# Substitutions in a minibinder against a Nitrospirota Fe-S oxidoreductase

Target, an Fe-S oxidoreductase from Nitrospirota: MNRIIKKYSTFLEKSSSTFGAATKKNGVKCKRGCNECCTVGFFDITLLDAIHLRSALKKVPAEVRKRVIARANEQLDILEKKKAFSRKDPLLKTLPSIDAISRRSAKMSCPALENGICMVYEMRPHICRIFGPTIRGPRRSVQLEGCGYFKKDIPEADYPIFDHYTEEKKLQKAMFVKAGRKRIREVDTIIPAALTLDLKKWL

Starting binder, 84 residues: SQERFVRELRALQDTPSFRAFFQQNPASRDAFLALLAAFAAADDPDPDGLVDGLHRAVNPEPDPFLRFRLKDTILRIESRYRDE

The predicted pose of the binder on its target:
Amino acid sequence: MNRIIKKYSTFLEKSSSTFGAATKKNGVKCKRGCNECCTVGFFDITLLDAIHLRSALKKVPAEVRKRVIARANEQLDILEKKKAFSRKDPLLKTLPSIDAISRRSAKMSCPALENGICMVYEMRPHICRIFGPTIRGPRRSVQLEGCGYFKKDIPEADYPIFDHYTEEKKLQKAMFVKAGRKRIREVDTIIPAALTLDLKKWL
Amino acid sequence: SQERFVRELRALQDTPSFRAFFQQNPASRDAFLALLAAFAAADDPDPDGLVDGLHRAVNPEPDPFLRFRLKDTILRIESRYRDE
């Protein structure tokens, strides 16, 4: 488990470095203190991403961590009341379930956001590193369109080419194999669940 | 399998986000379904061309977060297909 989390952290740093080079070259303001994507709802993240985020939360000062967890719990209470999420079954295993939670969490601010600043910026999930910059996949000309800053402020030729699925899926598979699972699943959860639950119990 | 790939993509029209998008963009729904039908009937199917076309059909969505999610959902299904 710790080796897989370390490899994933290295992958996340490579992702940030790749997109950071593009932002630096083009003067894009995608940096700590920007919160454009933090206020549009909760991103679903992989179980690997969630476990990494939870393990890294220990590096955050205790009072900050307590406030983040309290906000995350409040949001989970709201979602449970809406029957959009359950702490007893926190994994999202189907596209319809992911779609349902995204719609129910629309316009909820990320629980890690405090006074306009992400309190876990250095430990951000993968999507938080790649949503700001628009990316090009390795096999196709069509690019994912994310935050408008990259499309407006960066020439299309400078958009990072990045395969954000392959390495993450490989490491998630390794995580399930190490846990002794017979079936390897792509499963997600939401950021508030990652901040509050011991999701390793669902391996 | 190609059949599962097409079936999963077609089923997206029944998800709440795609249903809402297609209700506001019926030309996009028509293009989406036509692309799936052409891919299913092709002797030499082109998954890259299909995904590119499906992403173009989603482009009319003005909300960049929702547009990203719709496009990402298509890529997740394609990723599973390529793992087979």

The target site combines hydrophobic residues (Leu95, Phe131, Leu144), acidic ones (Asp44, Asp99, Glu145, Asp188) and basic ones (Arg139, Arg140, Lys169). All structures and binding changes here are computed predictions, unconfirmed by measurement.

Each candidate modifies the template, meaning the best design so far. Substitutions are always in the binder.

## Asp48Asn and Phe65Arg

Do Asp48Asn and Phe65Arg improve recognition of the target?

Prediction: No, recognition worsens. Arg65 hydrogen-bonds to the target backbone but loses the ring's contact with target Phe43, while Asn48 settles against target Arg139. The new bonds may not repay the lost aromatic packing.

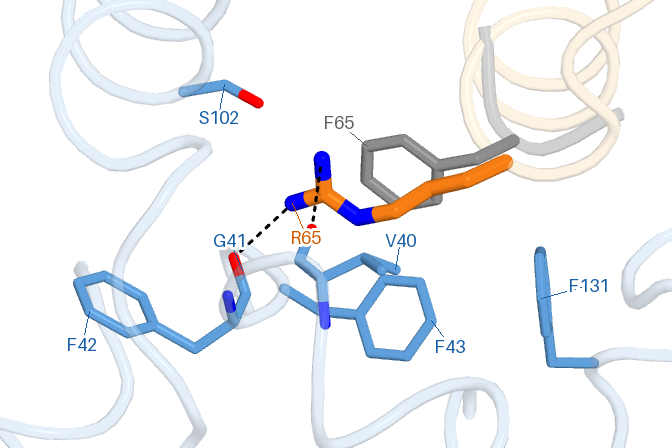
Phe65Arg (old side chain gray, new orange) near target Val40, Phe43 and Phe131 (blue). These views use one predicted model apiece and draw its polar contacts as dashes; only those that persist from model to model count as bonds in the text.

## Val51Leu and Glu78Phe

Is Val51Leu with Glu78Phe positive, negative or null for affinity?

Prediction: Negative, most likely. Glu78's salt bridge to target Arg139 disappears, Phe78 finds no steady partner, and Leu51 only grazes target Val142. A charge pair seems traded for little packing.

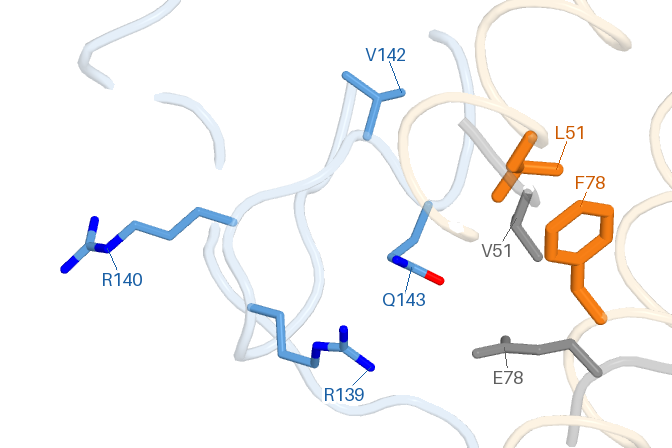
Val51Leu and Glu78Phe near target Arg139 and Val142.

## Thr73Tyr and Leu75Glu

Which way do Thr73Tyr and Leu75Glu shift affinity?

Prediction: Upward, and both enter the template. Tyr73 keeps threonine's contact with target Leu95; Glu75 retains target Tyr165 but loses Leu144. Binder Asp52 gains a salt bridge to target Arg140, and binder Arg69 switches from target Asp44 to Asp99. Neither substitution can be credited alone.

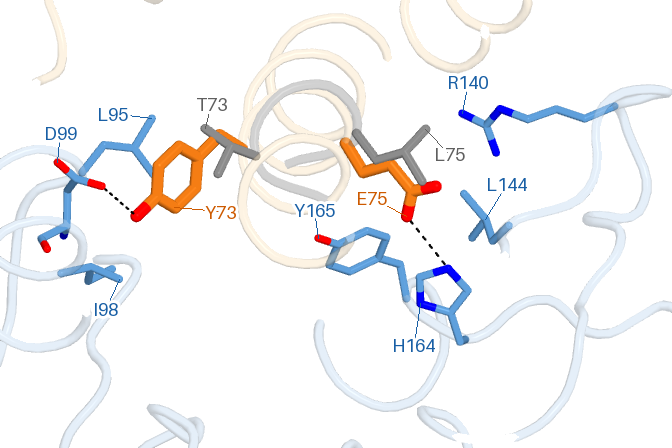
Thr73Tyr and Leu75Glu near target Leu95 and Tyr165.

## Ala20Arg and Tyr73Asp

Do Ala20Arg and Tyr73Asp confer better recognition?

Prediction: No, recognition worsens greatly. The modelled complex is too uncertain to interpret. Ala20 has no steady contact to lose, whereas Tyr73 rests on target Leu95, where a carboxylate plausibly fits poorly.

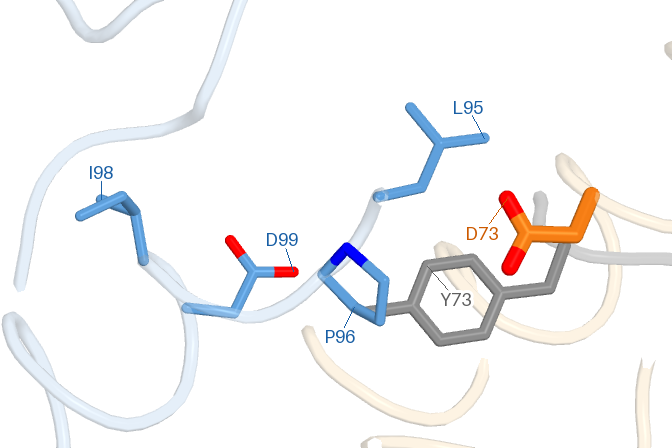
Tyr73Asp near target Leu95 and Asp99.

## Thr15Phe, Ala31Arg and Glu75Leu

How do Thr15Phe, Ala31Arg and Glu75Leu rate for affinity?

Prediction: Positive, most likely, and all three carry forward. Unlike threonine, Phe15 reaches from its loop to target Leu95, Pro96 and Asp99. Leu75 keeps the contact with target Tyr165, and Arg31 has no steady partner. Added hydrophobic packing may help, as may binder Arg67's regained salt bridge to target Glu145.

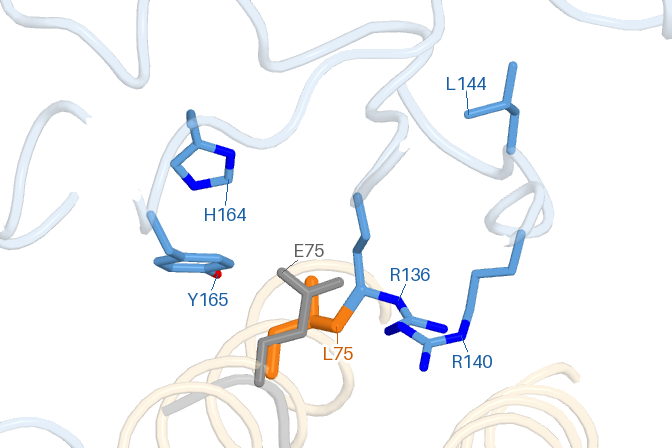
Glu75Leu near target Leu144 and Tyr165.

## Asp48Trp and Phe68Ile

In which direction do Asp48Trp and Phe68Ile move affinity?

Prediction: Downward, steeply. Trp48 forfeits salt bridges to target Arg139 and Arg140, and the smaller Ile68 keeps target Phe131 but loses Ile127. Both charge pairing and hydrophobic fit appear to suffer.

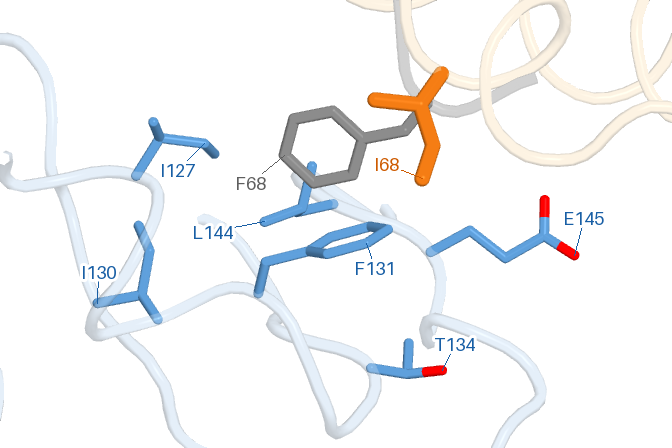
Phe68Ile near target Ile127 and Phe131.

## Leu75Glu and Arg82Trp

Does recognition improve with Leu75Glu and Arg82Trp?

Prediction: No, it worsens. Glu75 gains a salt bridge to target Arg140 while binder Asp52 loses its own, suggesting competition. Trp82 removes a positive charge near target Arg139 and Arg140, apparently without enough benefit.

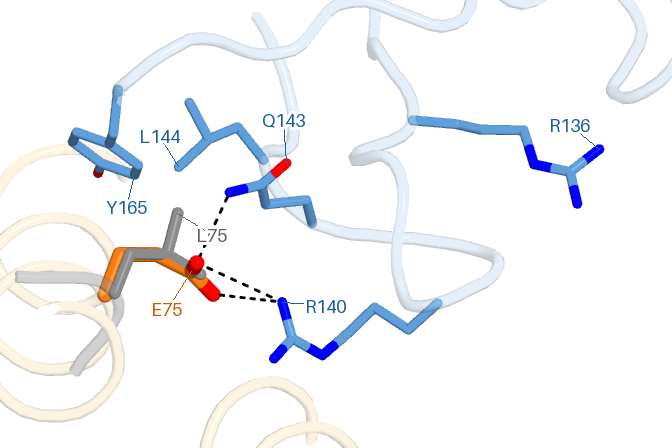
Leu75Glu near target Arg140 and Tyr165.

## Val51Trp, Arg67Ile and Arg82Trp

Are Val51Trp, Arg67Ile and Arg82Trp positive, negative or null together?

Prediction: Negative, most likely. None of the new side chains engages the target steadily. Val51's packing against target Arg140 and Arg67's salt bridge to target Glu145 vanish, along with the binder's salt bridges to Arg140.

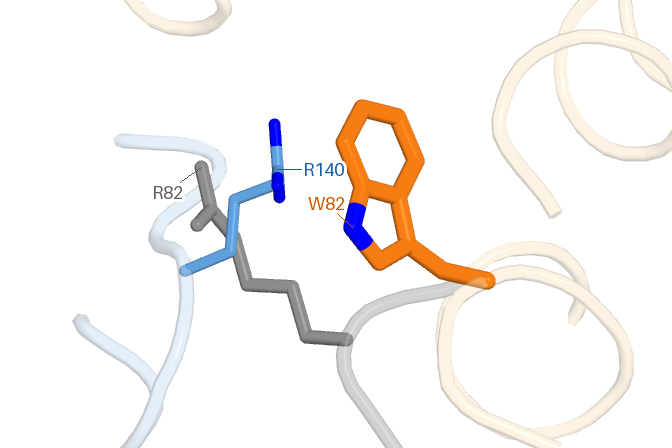
Arg82Trp near target Arg140, with the old binder overlaid on the new pose.

## Phe15Ile and Asn59Gln

Which way does affinity move with Phe15Ile and Asn59Gln?

Prediction: Upward, making this the template. Ile15 keeps target Leu95 and Asp99 while releasing Pro96, and binder Tyr73 returns to Leu95. In helix 4, Gln59 hydrogen-bonds to target Glu145, which the shorter asparagine hardly reaches. Either substitution could be responsible.

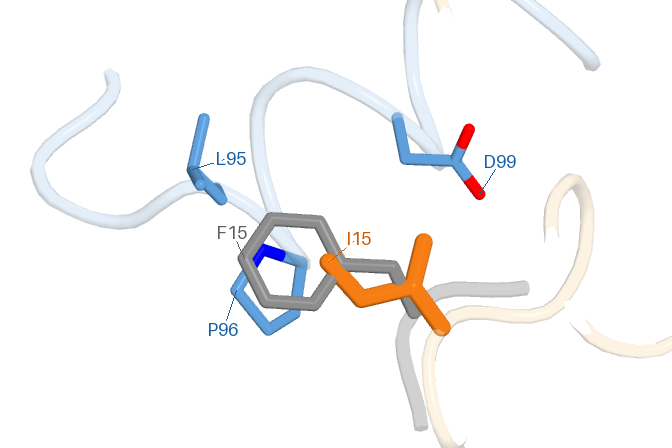
Phe15Ile near target Leu95, Pro96 and Asp99.

## Asp48Lys and Arg82Leu

Do Asp48Lys and Arg82Leu improve recognition?

Prediction: No; recognition is essentially unaffected, so the template stays. Lys48 gives up salt bridges to target Arg139 and Arg140, while Leu82 removes a like charge beside them. The effects may cancel.

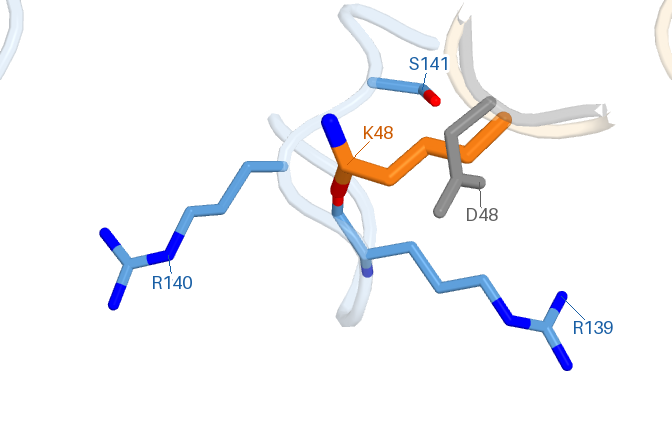
Asp48Lys near target Arg139 and Arg140.

## Ile15Phe and Tyr73Thr

How do Ile15Phe and Tyr73Thr rate for affinity?

Prediction: Strongly negative, most likely. Phe15 adds contact with target Pro96, but Thr73 loses tyrosine's packing against target Leu95 and its hydrogen bond to Asp99. Threonine is probably too short to do both jobs.

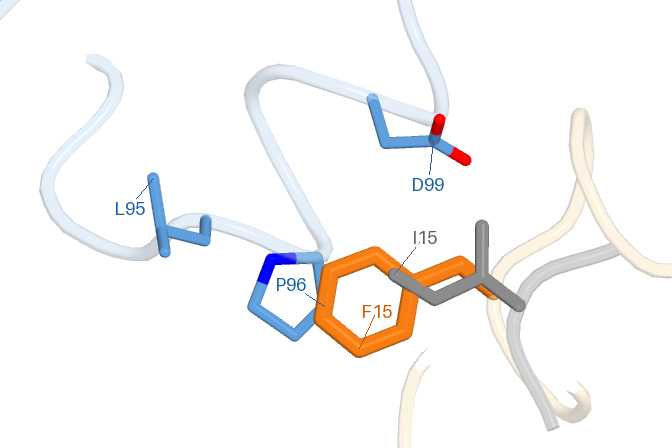
Ile15Phe near target Leu95, Pro96 and Asp99.

## Tyr73Ile, Arg82Met and Asp83Gly

Where do Tyr73Ile, Arg82Met and Asp83Gly send affinity?

Prediction: Far downward. Ile73 still touches target Leu95 but cannot hydrogen-bond to Asp99. Met82 and Gly83 lack steady contacts, and Asp83's salt bridge to target Lys169 is gone, so several losses may combine.

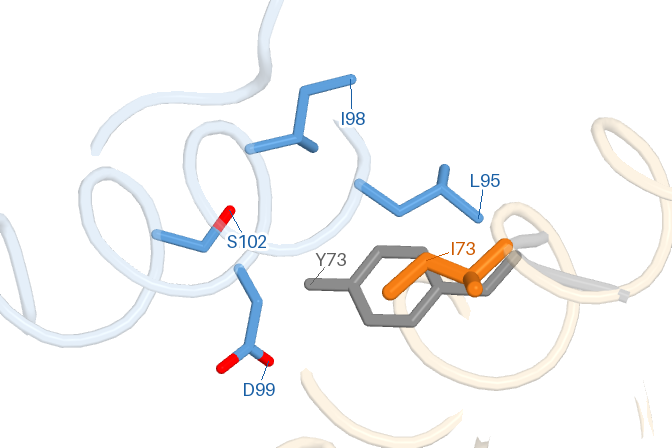
Tyr73Ile near target Leu95 and Asp99.

## Gln59Lys, Arg76Asn and Ser79Glu

Is recognition better with Gln59Lys, Arg76Asn and Ser79Glu?

Prediction: No, it is much worse. Short, neutral Asn76 loses arginine's salt bridges to target Asp44 and Asp188. Lys59 drops the hydrogen bond to target Glu145, and Glu79 the one to target Lys169. Opposite charges apparently need suitable geometry to pair.

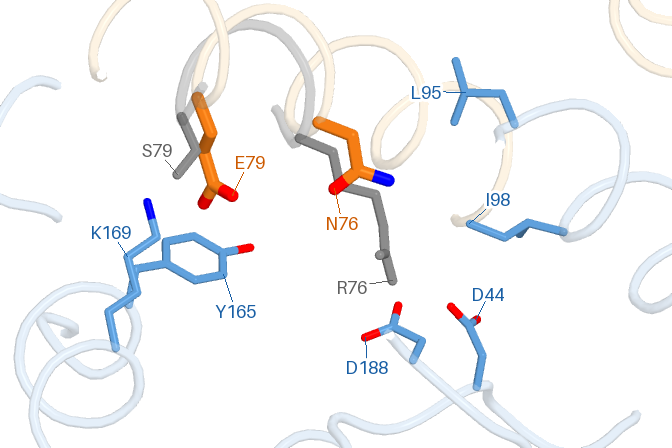
Arg76Asn and Ser79Glu near target Asp44, Lys169 and Asp188.

## Ser17Tyr, Arg67His and Leu75Glu

Are Ser17Tyr, Arg67His and Leu75Glu positive, negative or null for affinity?

Prediction: Very negative, most likely. Ser17's hydrogen bonding to target Asp99 and Arg67's salt bridge to target Glu145 give way to simple packing. Glu75 also leaves target Leu144, a more natural partner for leucine.

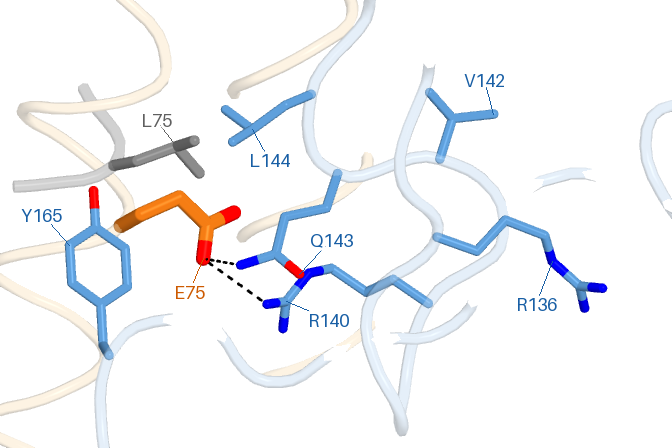
Leu75Glu near target Gln143, Leu144 and Tyr165.

## Lys71Asn and Tyr73Glu

Which way do Lys71Asn and Tyr73Glu shift affinity?

Prediction: Sharply downward. Asn71 loses the salt bridge to target Glu145, Glu73 loses the hydrogen bond to target Asp99, and the binder shifts position. Repulsion between Glu73 and Asp99 may contribute.

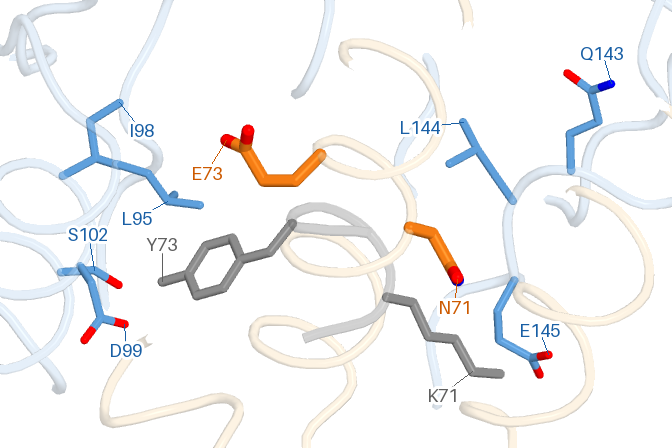
Tyr73Glu and Lys71Asn near target Leu95, Asp99 and Glu145.

## Ser17Glu, Gln59Lys and Tyr73Ile

Do Ser17Glu, Gln59Lys and Tyr73Ile confer improved recognition?

Prediction: No, recognition worsens greatly. Binder positions 17 and 73 both stop hydrogen-bonding to target Asp99, and Lys59 merely brushes target Glu145. Glu17's new bond to the backbone of target Ser97 seems poor compensation.

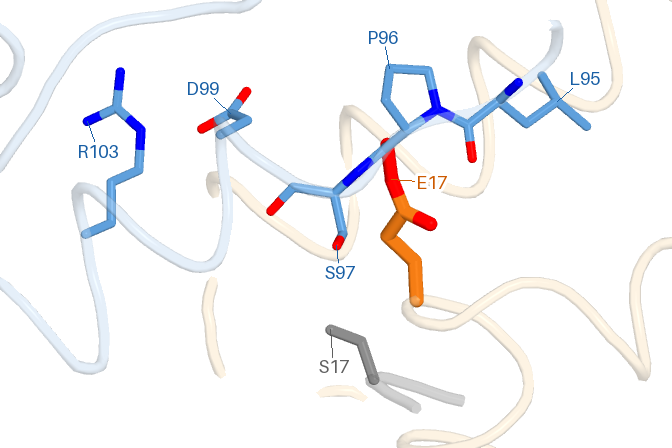
Ser17Glu near target Pro96, Ser97 and Asp99.

## Tyr73Lys and Ile77Ala

How do Tyr73Lys and Ile77Ala rate for affinity?

Prediction: Strongly negative, most likely. Lys73 leaves target Asp99 for a salt bridge with Asp188, both positions release target Leu95, and the binder moves. The new charge pair apparently cannot replace those contacts.

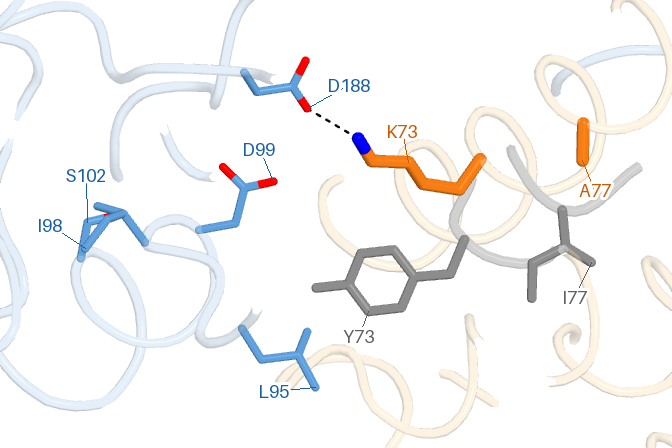
Tyr73Lys and Ile77Ala near target Leu95, Asp99 and Asp188.

## What this target wants from a binder

The best design is the template established by Phe15Ile and Asn59Gln: SQERFVRELRALQDIPSFRAFFQQNPASRDRFLALLAAFAAADDPDPDGLVDGLHRAVQPEPDPFLRFRLKDYILRIESRYRDE

It differs from the start by Thr15Ile, Ala31Arg, Asn59Gln and Thr73Tyr, and is predicted to bind far better, with a confidently modelled interface.

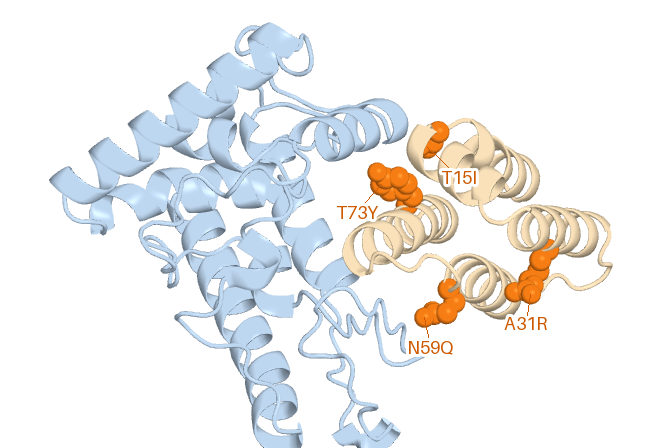
The final complex, target pale blue and binder pale orange, with side chains that differ from the start as orange spheres.

The predictions favor an interface carried by binder helix 5, although no substitution is tested alone. Aromatic Phe65 and Phe68 cover the patch around target Phe131, while aliphatic Leu75 and Ile77 meet target Leu144 and Leu95. Basic Arg67 and Lys71 pair with target Glu145, and Arg76 with target Asp44 and Asp188. Polar Ser79 and acidic Asp83 engage target Lys169.

At binder position 73 they favor tyrosine, which both packs against target Leu95 and hydrogen-bonds to Asp99, supported by the binder's hydrophobic Ile15 and small, polar Ser17. From helix 4, Gln59 reaches target Glu145, and acids at 48 and 52 complement the target's Arg139–Arg140 loop, though Asp48Lys is tolerated alongside Arg82Leu.

The predictions argue against trading salt bridges for hydrophobic bulk, shrinking Phe68 or Ile77, or enlarging Ser17. Most consistently, every candidate that replaces Tyr73 is predicted to bind far worse.